A nanobody against a bacterial pyrophosphokinase

The starting design is a nanobody that sets all three CDR loops against bacterial 2-amino-4-hydroxy-6-hydroxymethyldihydropteridine pyrophosphokinase. All structures and binding outcomes here are computed, not measured.

Target sequence: MKRSGPGRTGATHAPVRAFVALGSNLGQPVATLRTAFEALDRLPDTRVVARSALYRTAPVGVRGQPDFFNAVAALDTALPARALLDALFAIEAQFGRTRAYPQAPRTLDLDLLLYDDGTVTEPGLEIPHPRMHLRAFVLVPLAEIAPAATIPGRGRVADLLPGVRDQTIERLPD

Starting binder: DVQLQESGGGLVQAGGSLRLSCAASGSVSSFLSMGWWRQAPGKEREFVARIRRTGSTQLADSVKGRFTISIDSAENTLALQMNRLKPEDTAVYYCFAVSGSDYWGQGTQVTVSS

This is the structural model for those sequences.
Amino acid sequence: MKRSGPGRTGATHAPVRAFVALGSNLGQPVATLRTAFEALDRLPDTRVVARSALYRTAPVGVRGQPDFFNAVAALDTALPARALLDALFAIEAQFGRTRAYPQAPRTLDLDLLLYDDGTVTEPGLEIPHPRMHLRAFVLVPLAEIAPAATIPGRGRVADLLPGVRDQTIERLPD
Amino acid sequence: DVQLQESGGGLVQAGGSLRLSCAASGSVSSFLSMGWWRQAPGKEREFVARIRRTGSTQLADSVKGRFTISIDSAENTLALQMNRLKPEDTAVYYCFAVSGSDYWGQGTQVTVSS
């Protein structure tokens, strides 16, 4: 394996696989998620290598609230994990700026789920995402695009799916 | 139809702590995200903190390390724990929630005396 040179080229490295969860239930959620995939693909030193279908879930226990829409993207990125997370925050902020006033709440949530096979626990950066294994709206789209994926410390995504089968989720047509 | 009601504001000395709560008429799990904005006199409303449906959080740089945002599912409330308060934290604090629309509370005053 090659080592990067100390200090001269910055923090870039050979691309690694990362996974990002996308969520929206405000405005035009389907269009928002499709636009978010394109924004992810335009990140520096990064490309989207797989996109899940969009998935719909109902709000728990309340009629009249809009459905949630979710997806997962697989990325190949040479960005360090912290830089990738900061870039995700910048994308979310852009979706807030298109609303009625400055700094409006965002119409899009992006969550860094996995970064290579690594583990990180730092303020504001937790990899694997500490609750990703608890939600069908994360695990189902992830399993679609990465059926062999594992979550460090928790096992294969395929083996975790039965634990979330009671969470109703609908795959939207392609 | 969604109503948000803040509580826990008040007067506190610099260096002190305060806990804000936000009660929601719907389930706190029904929102894409919930959070807090604040507005100081003569300034625009600014972001403080939010919590996503996944449970991940984001805080403004000015409050990182001092404020913590959380959801209490048993009480169906959003909380903001504010520690090591500074006079610059003096503002009206608004709860917000996102689900199909933006929902805002009426605000609660926090005043930090030097």

Numbering runs sequentially along each chain, without an antibody scheme. The binder's CDR2 meets the target's acidic Glu92, Asp109 and Asp111, while CDR1 rests against target Ser24 and Phe68. CDR3 and the nearby framework cover the target loops bearing Asn25, Gln65 and Pro105. Each variant is made from the best design so far, the incumbent.

The first variant combines S30G, L32W and D102E. Binder Ser30 grazes the target loop around Val60, Leu32 lies against target Ser24, Phe68 and Asp109, and Asp102 touches target Pro105 and forms a salt bridge with Arg99. Predicted binding strength is higher than for the starting design, and all three changes are kept. Trp32 adds packing on target Gly23 and Asn25 and a hydrogen bond to Asp109, while Glu102 loses the salt bridge. The larger ring plausibly fills the site better, though its effect is not isolated.

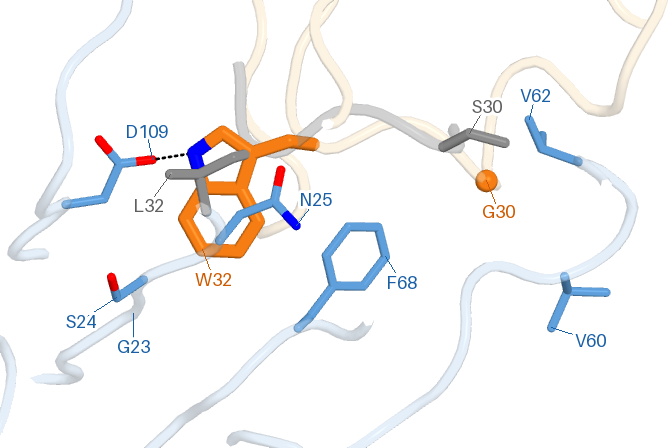
L32W and S30G, with old side chains gray and new ones orange, near target Ser24, Val60, Phe68 and Asp109 in blue. Dashes in these pictures mark polar contacts in a single prediction; some don't hold up in repeat predictions, and the text doesn't count them.

Next come T54D, S56K and S99R. Binder Thr54 and Ser56 both hydrogen-bond to target Asp111, and Ser99 to target Gln65. In predicted binding, the advantage goes heavily to the incumbent. The variant has no reliable placement, so its contacts cannot be read. A carboxylate beside target Asp111 may be repelled, but either long cation could also be responsible.

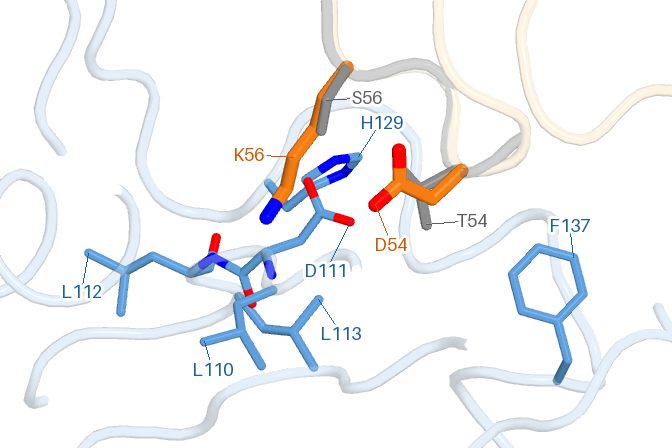
T54D and S56K, laid onto the earlier pose, near target Asp111, His129 and Phe137.

G26Y comes with R53N. Binder Gly26 only brushes the target, whereas Arg53 hydrogen-bonds to target Thr57 and Asn70 and lies against Phe68 and Phe137. The pair is predicted to destabilize the complex greatly, leaving its geometry uncertain. Asparagine is probably too short to replace arginine here, although the added tyrosine may also interfere.

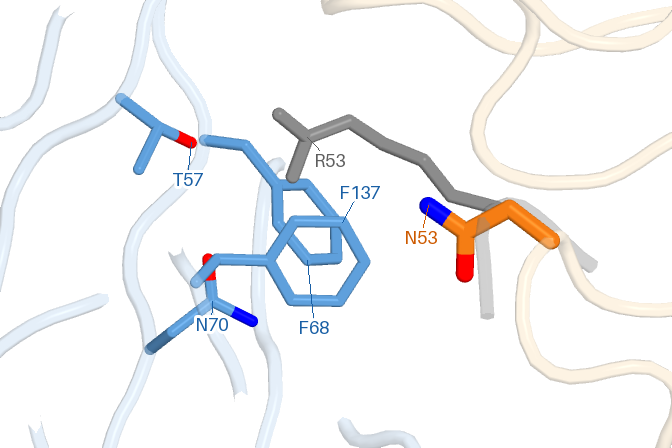
R53N near target Thr57, Phe68, Asn70 and Phe137.

R53F and E102M replace that same arginine and the binder glutamate touching target Pro105. Modelled binding seems far weaker than for the incumbent, and no dependable pose emerges. Phenylalanine could suit the aromatic neighbours but cannot supply arginine's hydrogen bonds, which may be part of the cost.

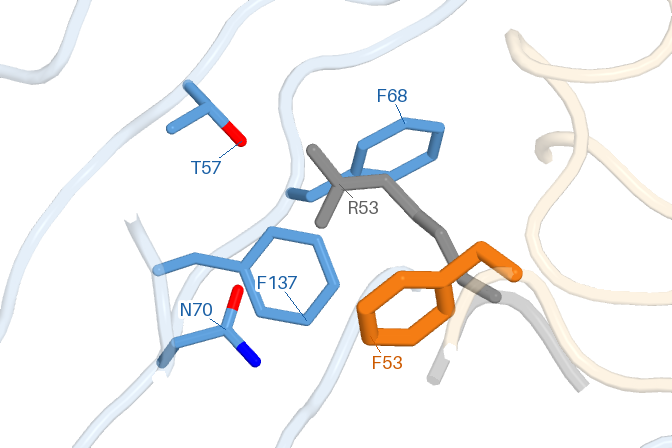
R53F, laid onto the earlier pose, near target Thr57, Phe68, Asn70 and Phe137.

S99K alone changes the binder serine that hydrogen-bonds to target Gln65. The binding prediction favors the incumbent by a wide margin, and the variant cannot be placed with confidence. A long, charged side chain probably fits poorly among nearby target Val62 and Phe68.

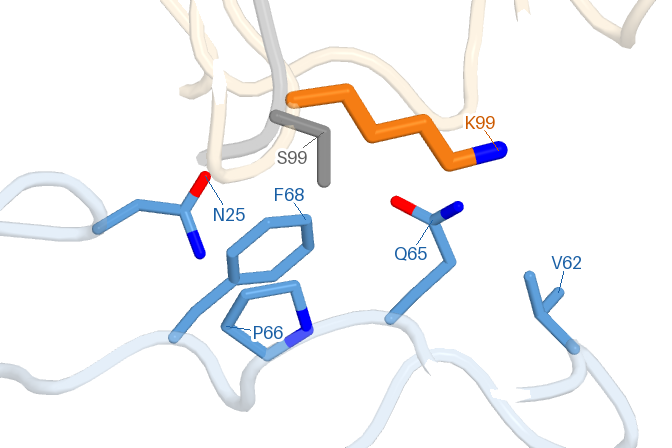
S99K near target Val62, Gln65 and Phe68.

G26S and Y103W alter two binder residues in glancing contact, Gly26 by target Gly61 and Val62, and Tyr103 by target Gln65. Together they are predicted to stabilize the complex, and both carry forward. Ser26 remains peripheral, but Trp103 settles against target Val62 and Gln65. Broader coverage of this loop is a likely reason, though the changes are not tested separately.

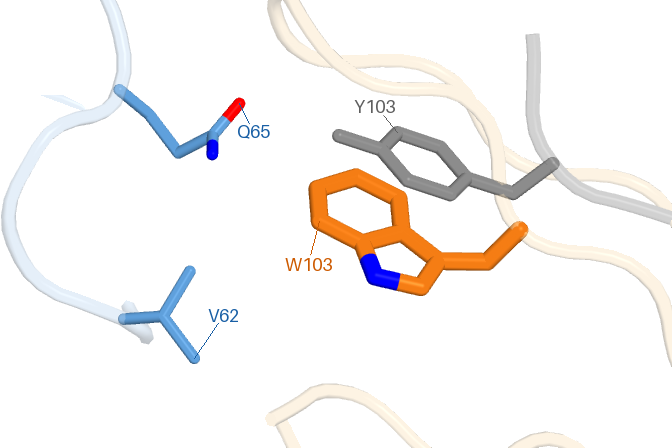
Y103W beside target Val62 and Gln65.

S33E changes a binder serine with no lasting target contact. Computed binding strength is higher than for the incumbent, so the change stays. Glu33 reaches target Pro105, and neighbouring binder Trp32 gains packing on target Leu26 and a hydrogen bond to the Arg106 backbone. The benefit may come from a closer local fit, since no new salt bridge appears.

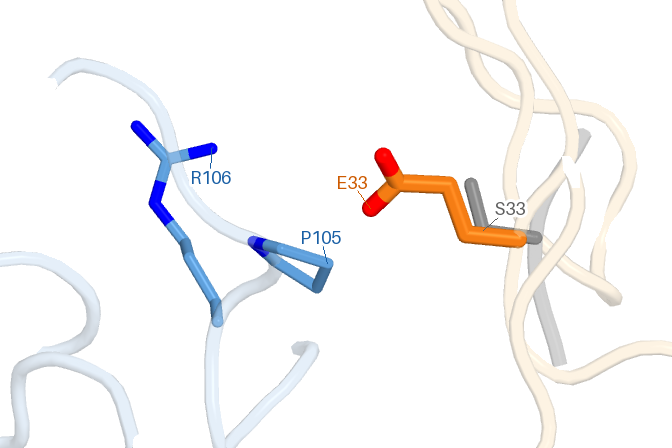
S33E beside target Pro105 and Arg106.

F31I, R50G and R53H arrive together. Binder Phe31 touches target Val62, Arg50 hydrogen-bonds to target Gln103, and Arg53 to target Thr57 and Asn70. In predicted binding, the incumbent has a large advantage. His53 keeps the packing on target Phe68 and Phe137 without the hydrogen bonds, Gly50 loses contact, and Ile31 scarcely reaches the target. Any of these losses could contribute.

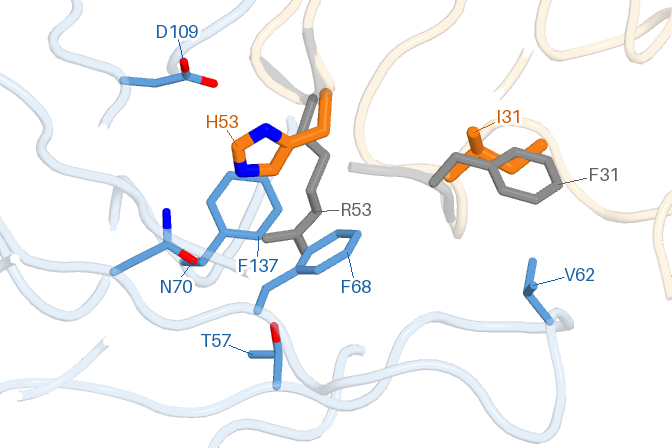
R53H and F31I near target Thr57, Val62, Phe68, Asn70 and Phe137.

Another variant combines R50Q, G55Q and S101Y. Binder Arg50 holds target Gln103, Gly55 skims target Arg131, and Ser101 hydrogen-bonds to target Gln65. The predicted outcome is a much less stable complex, with no trustworthy pose. Lost hydrogen bonds and added bulk are both possible causes.

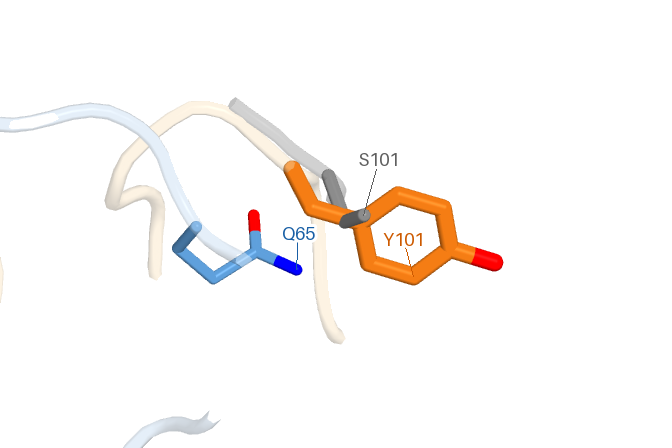
S101Y, laid onto the earlier pose, beside target Gln65.

S101D changes only the binder serine whose backbone and side chain both bond to target Gln65. Predicted binding strength is about level with the incumbent, which stays. Asp101 preserves those bonds and adds packing on the same glutamine, so it apparently does much the same job.

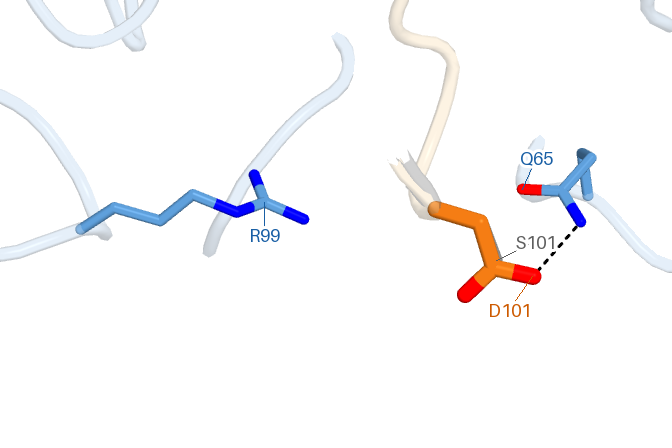
S101D near target Gln65 and Arg99.

T54Y replaces the binder threonine that hydrogen-bonds to target Asp111 and touches Phe137. The advantage in modelled binding goes to the incumbent. Tyr54 reaches further, to target Ala21, Leu22 and Gly23, and bonds to Asn70 and the Leu22 backbone, but loses the bond to Asp111. That loss, or the strain of housing a ring, may outweigh the additions. More contacts need not mean a better design.

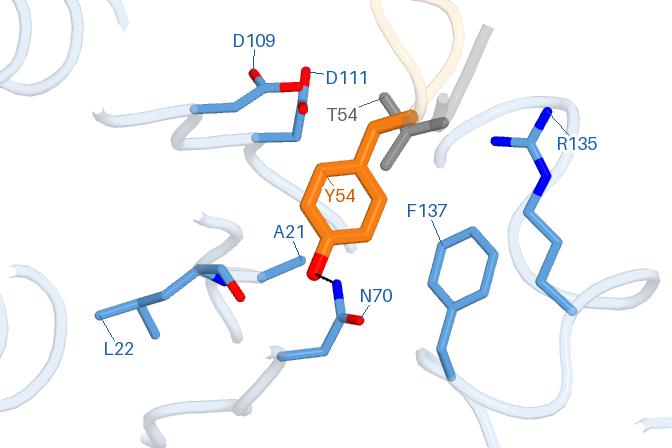
T54Y among target Ala21, Leu22, Asn70, Asp111 and Phe137.

R50V replaces the binder arginine that bonds to the backbone and side chain of target Gln103 while sitting near the like charge of Arg106. The change is predicted to destabilize the complex severely. Val50 makes no lasting contact, suggesting that arginine's reach and hydrogen bonds are worth more than any repulsion costs.

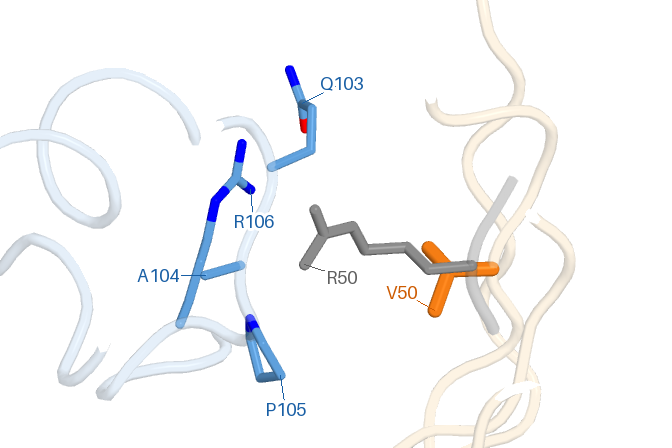
R50V near target Gln103, Pro105 and Arg106.

S99I changes a binder serine that now only grazes the target around Pro59, Gln65 and Phe68. Predicted binding is stronger than for the incumbent, and the change is kept. Ile99 nestles against target Pro59, Val62, Gln65 and Phe68. This largely nonpolar patch seems to suit a compact hydrophobic side chain, consistent with lysine's poor showing.

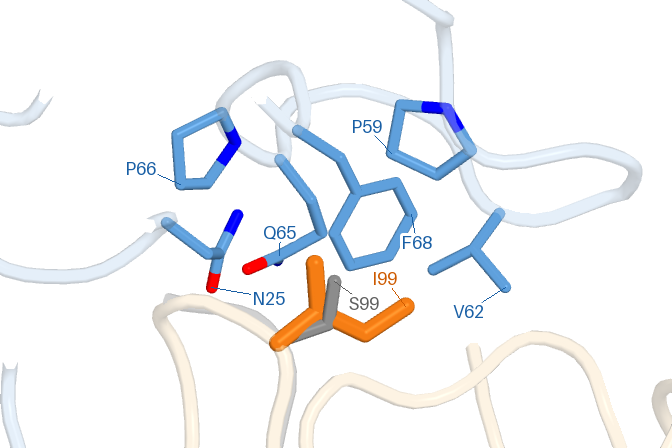
S99I among target Pro59, Val62, Gln65 and Phe68.

W32Y and I99T alter that isoleucine and the binder tryptophan, which now spans target Gly23 through Leu26, Phe68, Leu108 and Asp109. Computed binding strongly favors the incumbent. Tyr32 gains a hydrogen bond to target Asp109 but loses Gly23 and Leu108. Thr99 bonds to target Asn25 and Gln65 but loses Pro59 and Phe68. The new bonds apparently fail to repay the lost packing, though neither change can be blamed alone.

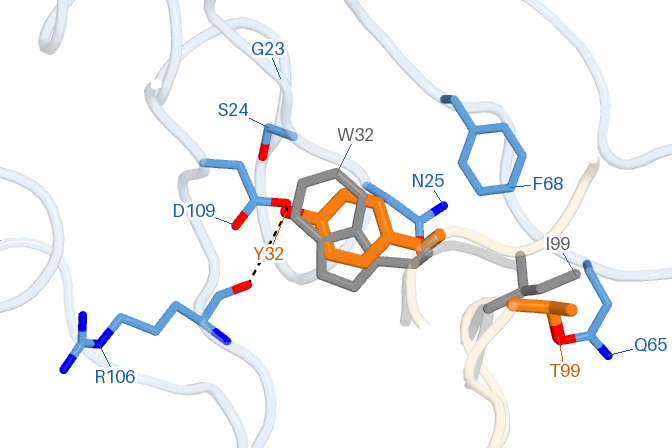
W32Y and I99T near target Gly23, Asn25, Gln65, Phe68 and Asp109.

G100S adds a side chain where the binder backbone hydrogen-bonds to target Arg99. It leaves the predicted stability of the complex about unchanged, and glycine stays. Ser100 keeps that bond, adds a backbone bond to target Gln65 and touches Pro66, without evident benefit.

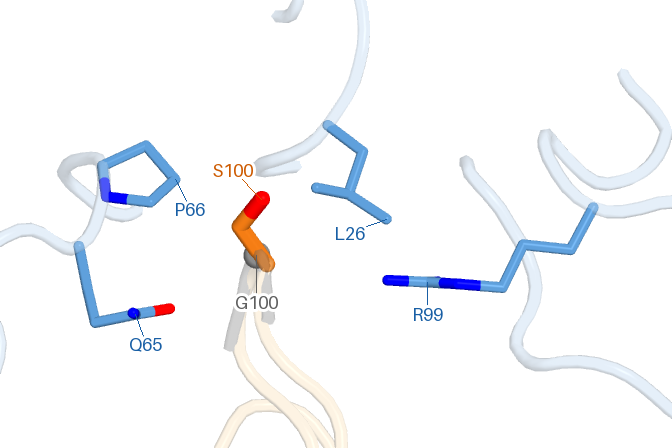
G100S near target Gln65, Pro66 and Arg99.

S101T adds a methyl group to the binder serine bonded to target Gln65. Modelled binding strength seems level with the incumbent, which is retained. Thr101 makes the same hydrogen bonds, probably because the hydroxyl is preserved.

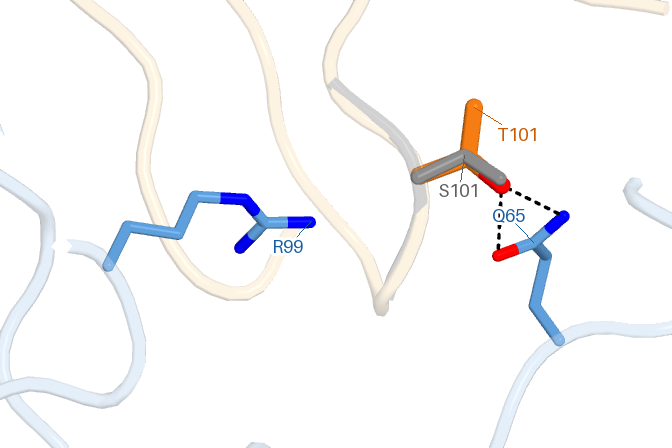
S101T near target Gln65 and Arg99.

S56D replaces the binder serine that hydrogen-bonds to target Asp111 and His129. In expected binding, the incumbent comes out far ahead. Asp56 keeps the histidine bond and gains a salt bridge with target Arg131, but puts negative charge beside Asp111. Binder Arg52 also loses its salt bridge with target Glu92. Repulsion within the acidic patch is the likely cause.

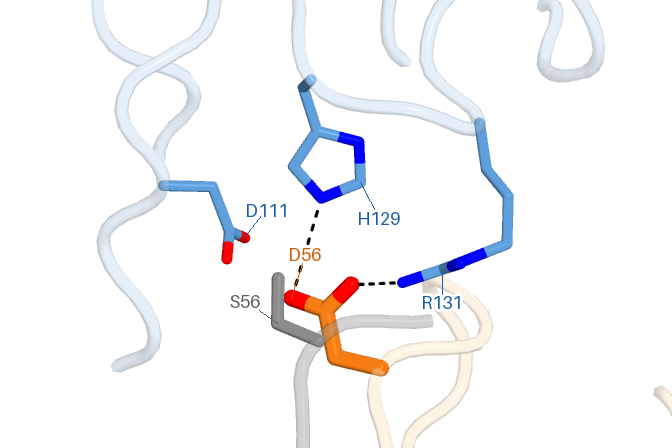
S56D near target Asp111, His129 and Arg131.

G100A returns to the binder glycine whose backbone bonds to target Arg99. It is predicted to destabilize the complex and is not kept. Ala100 contacts target Gln65, Pro66 and Arg99 just as the tolerated serine does, so the contacts do not explain the difference.

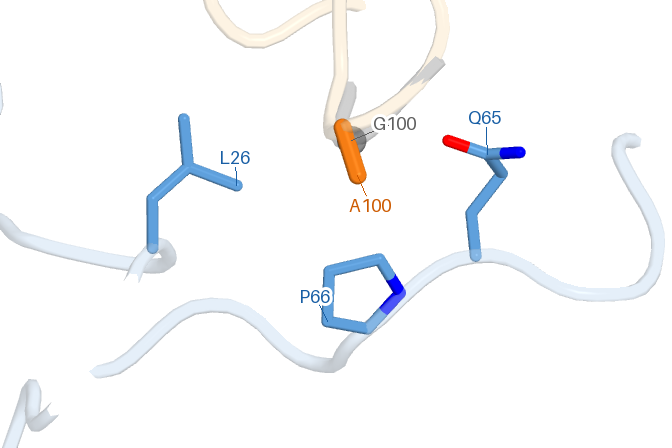
G100A near target Leu26, Gln65 and Pro66.

The best design overall carries G26S, S30G, L32W, S33E, S99I, D102E and Y103W. Its interface is modelled with confidence, and its predicted binding is far better than at the start.

Final binder: DVQLQESGGGLVQAGGSLRLSCAASSSVSGFWEMGWWRQAPGKEREFVARIRRTGSTQLADSVKGRFTISIDSAENTLALQMNRLKPEDTAVYYCFAVIGSEWWGQGTQVTVSS

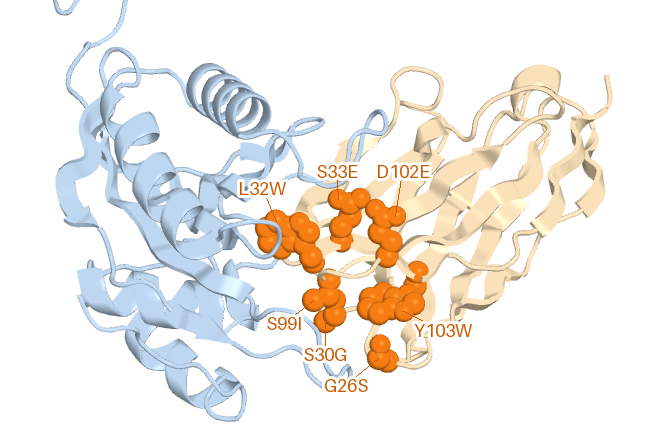
The final complex, with the target pale blue, the binder pale orange and side chains that differ from the start as orange spheres.

The predictions favor a binder that pairs hydrophobic packing with a polar CDR2. Tryptophan at binder position 32 covers the target from Gly23 to Leu26, isoleucine at 99 fills the patch by target Pro59 and Phe68, tryptophan at 103 covers target Val62 and Gln65, and glutamate at 33 reaches target Pro105. Of these, only Ile99 and Glu33 are supported by single changes.

In CDR2, the predictions favor Arg50 for reaching target Gln103, and small hydroxyl side chains at 54 and 56 for bonding to target Asp111. Binder Arg52 pairs with the target's acids but is never varied, and every variant replacing Arg53 fares far worse, always alongside other changes. Binder position 101 accepts serine, threonine or aspartate, and 100 accepts glycine or serine. The predictions argue against shortening Arg50, a bulky ring at 54, negative charge beside target Asp111, a long cation at 99 and alanine at 100.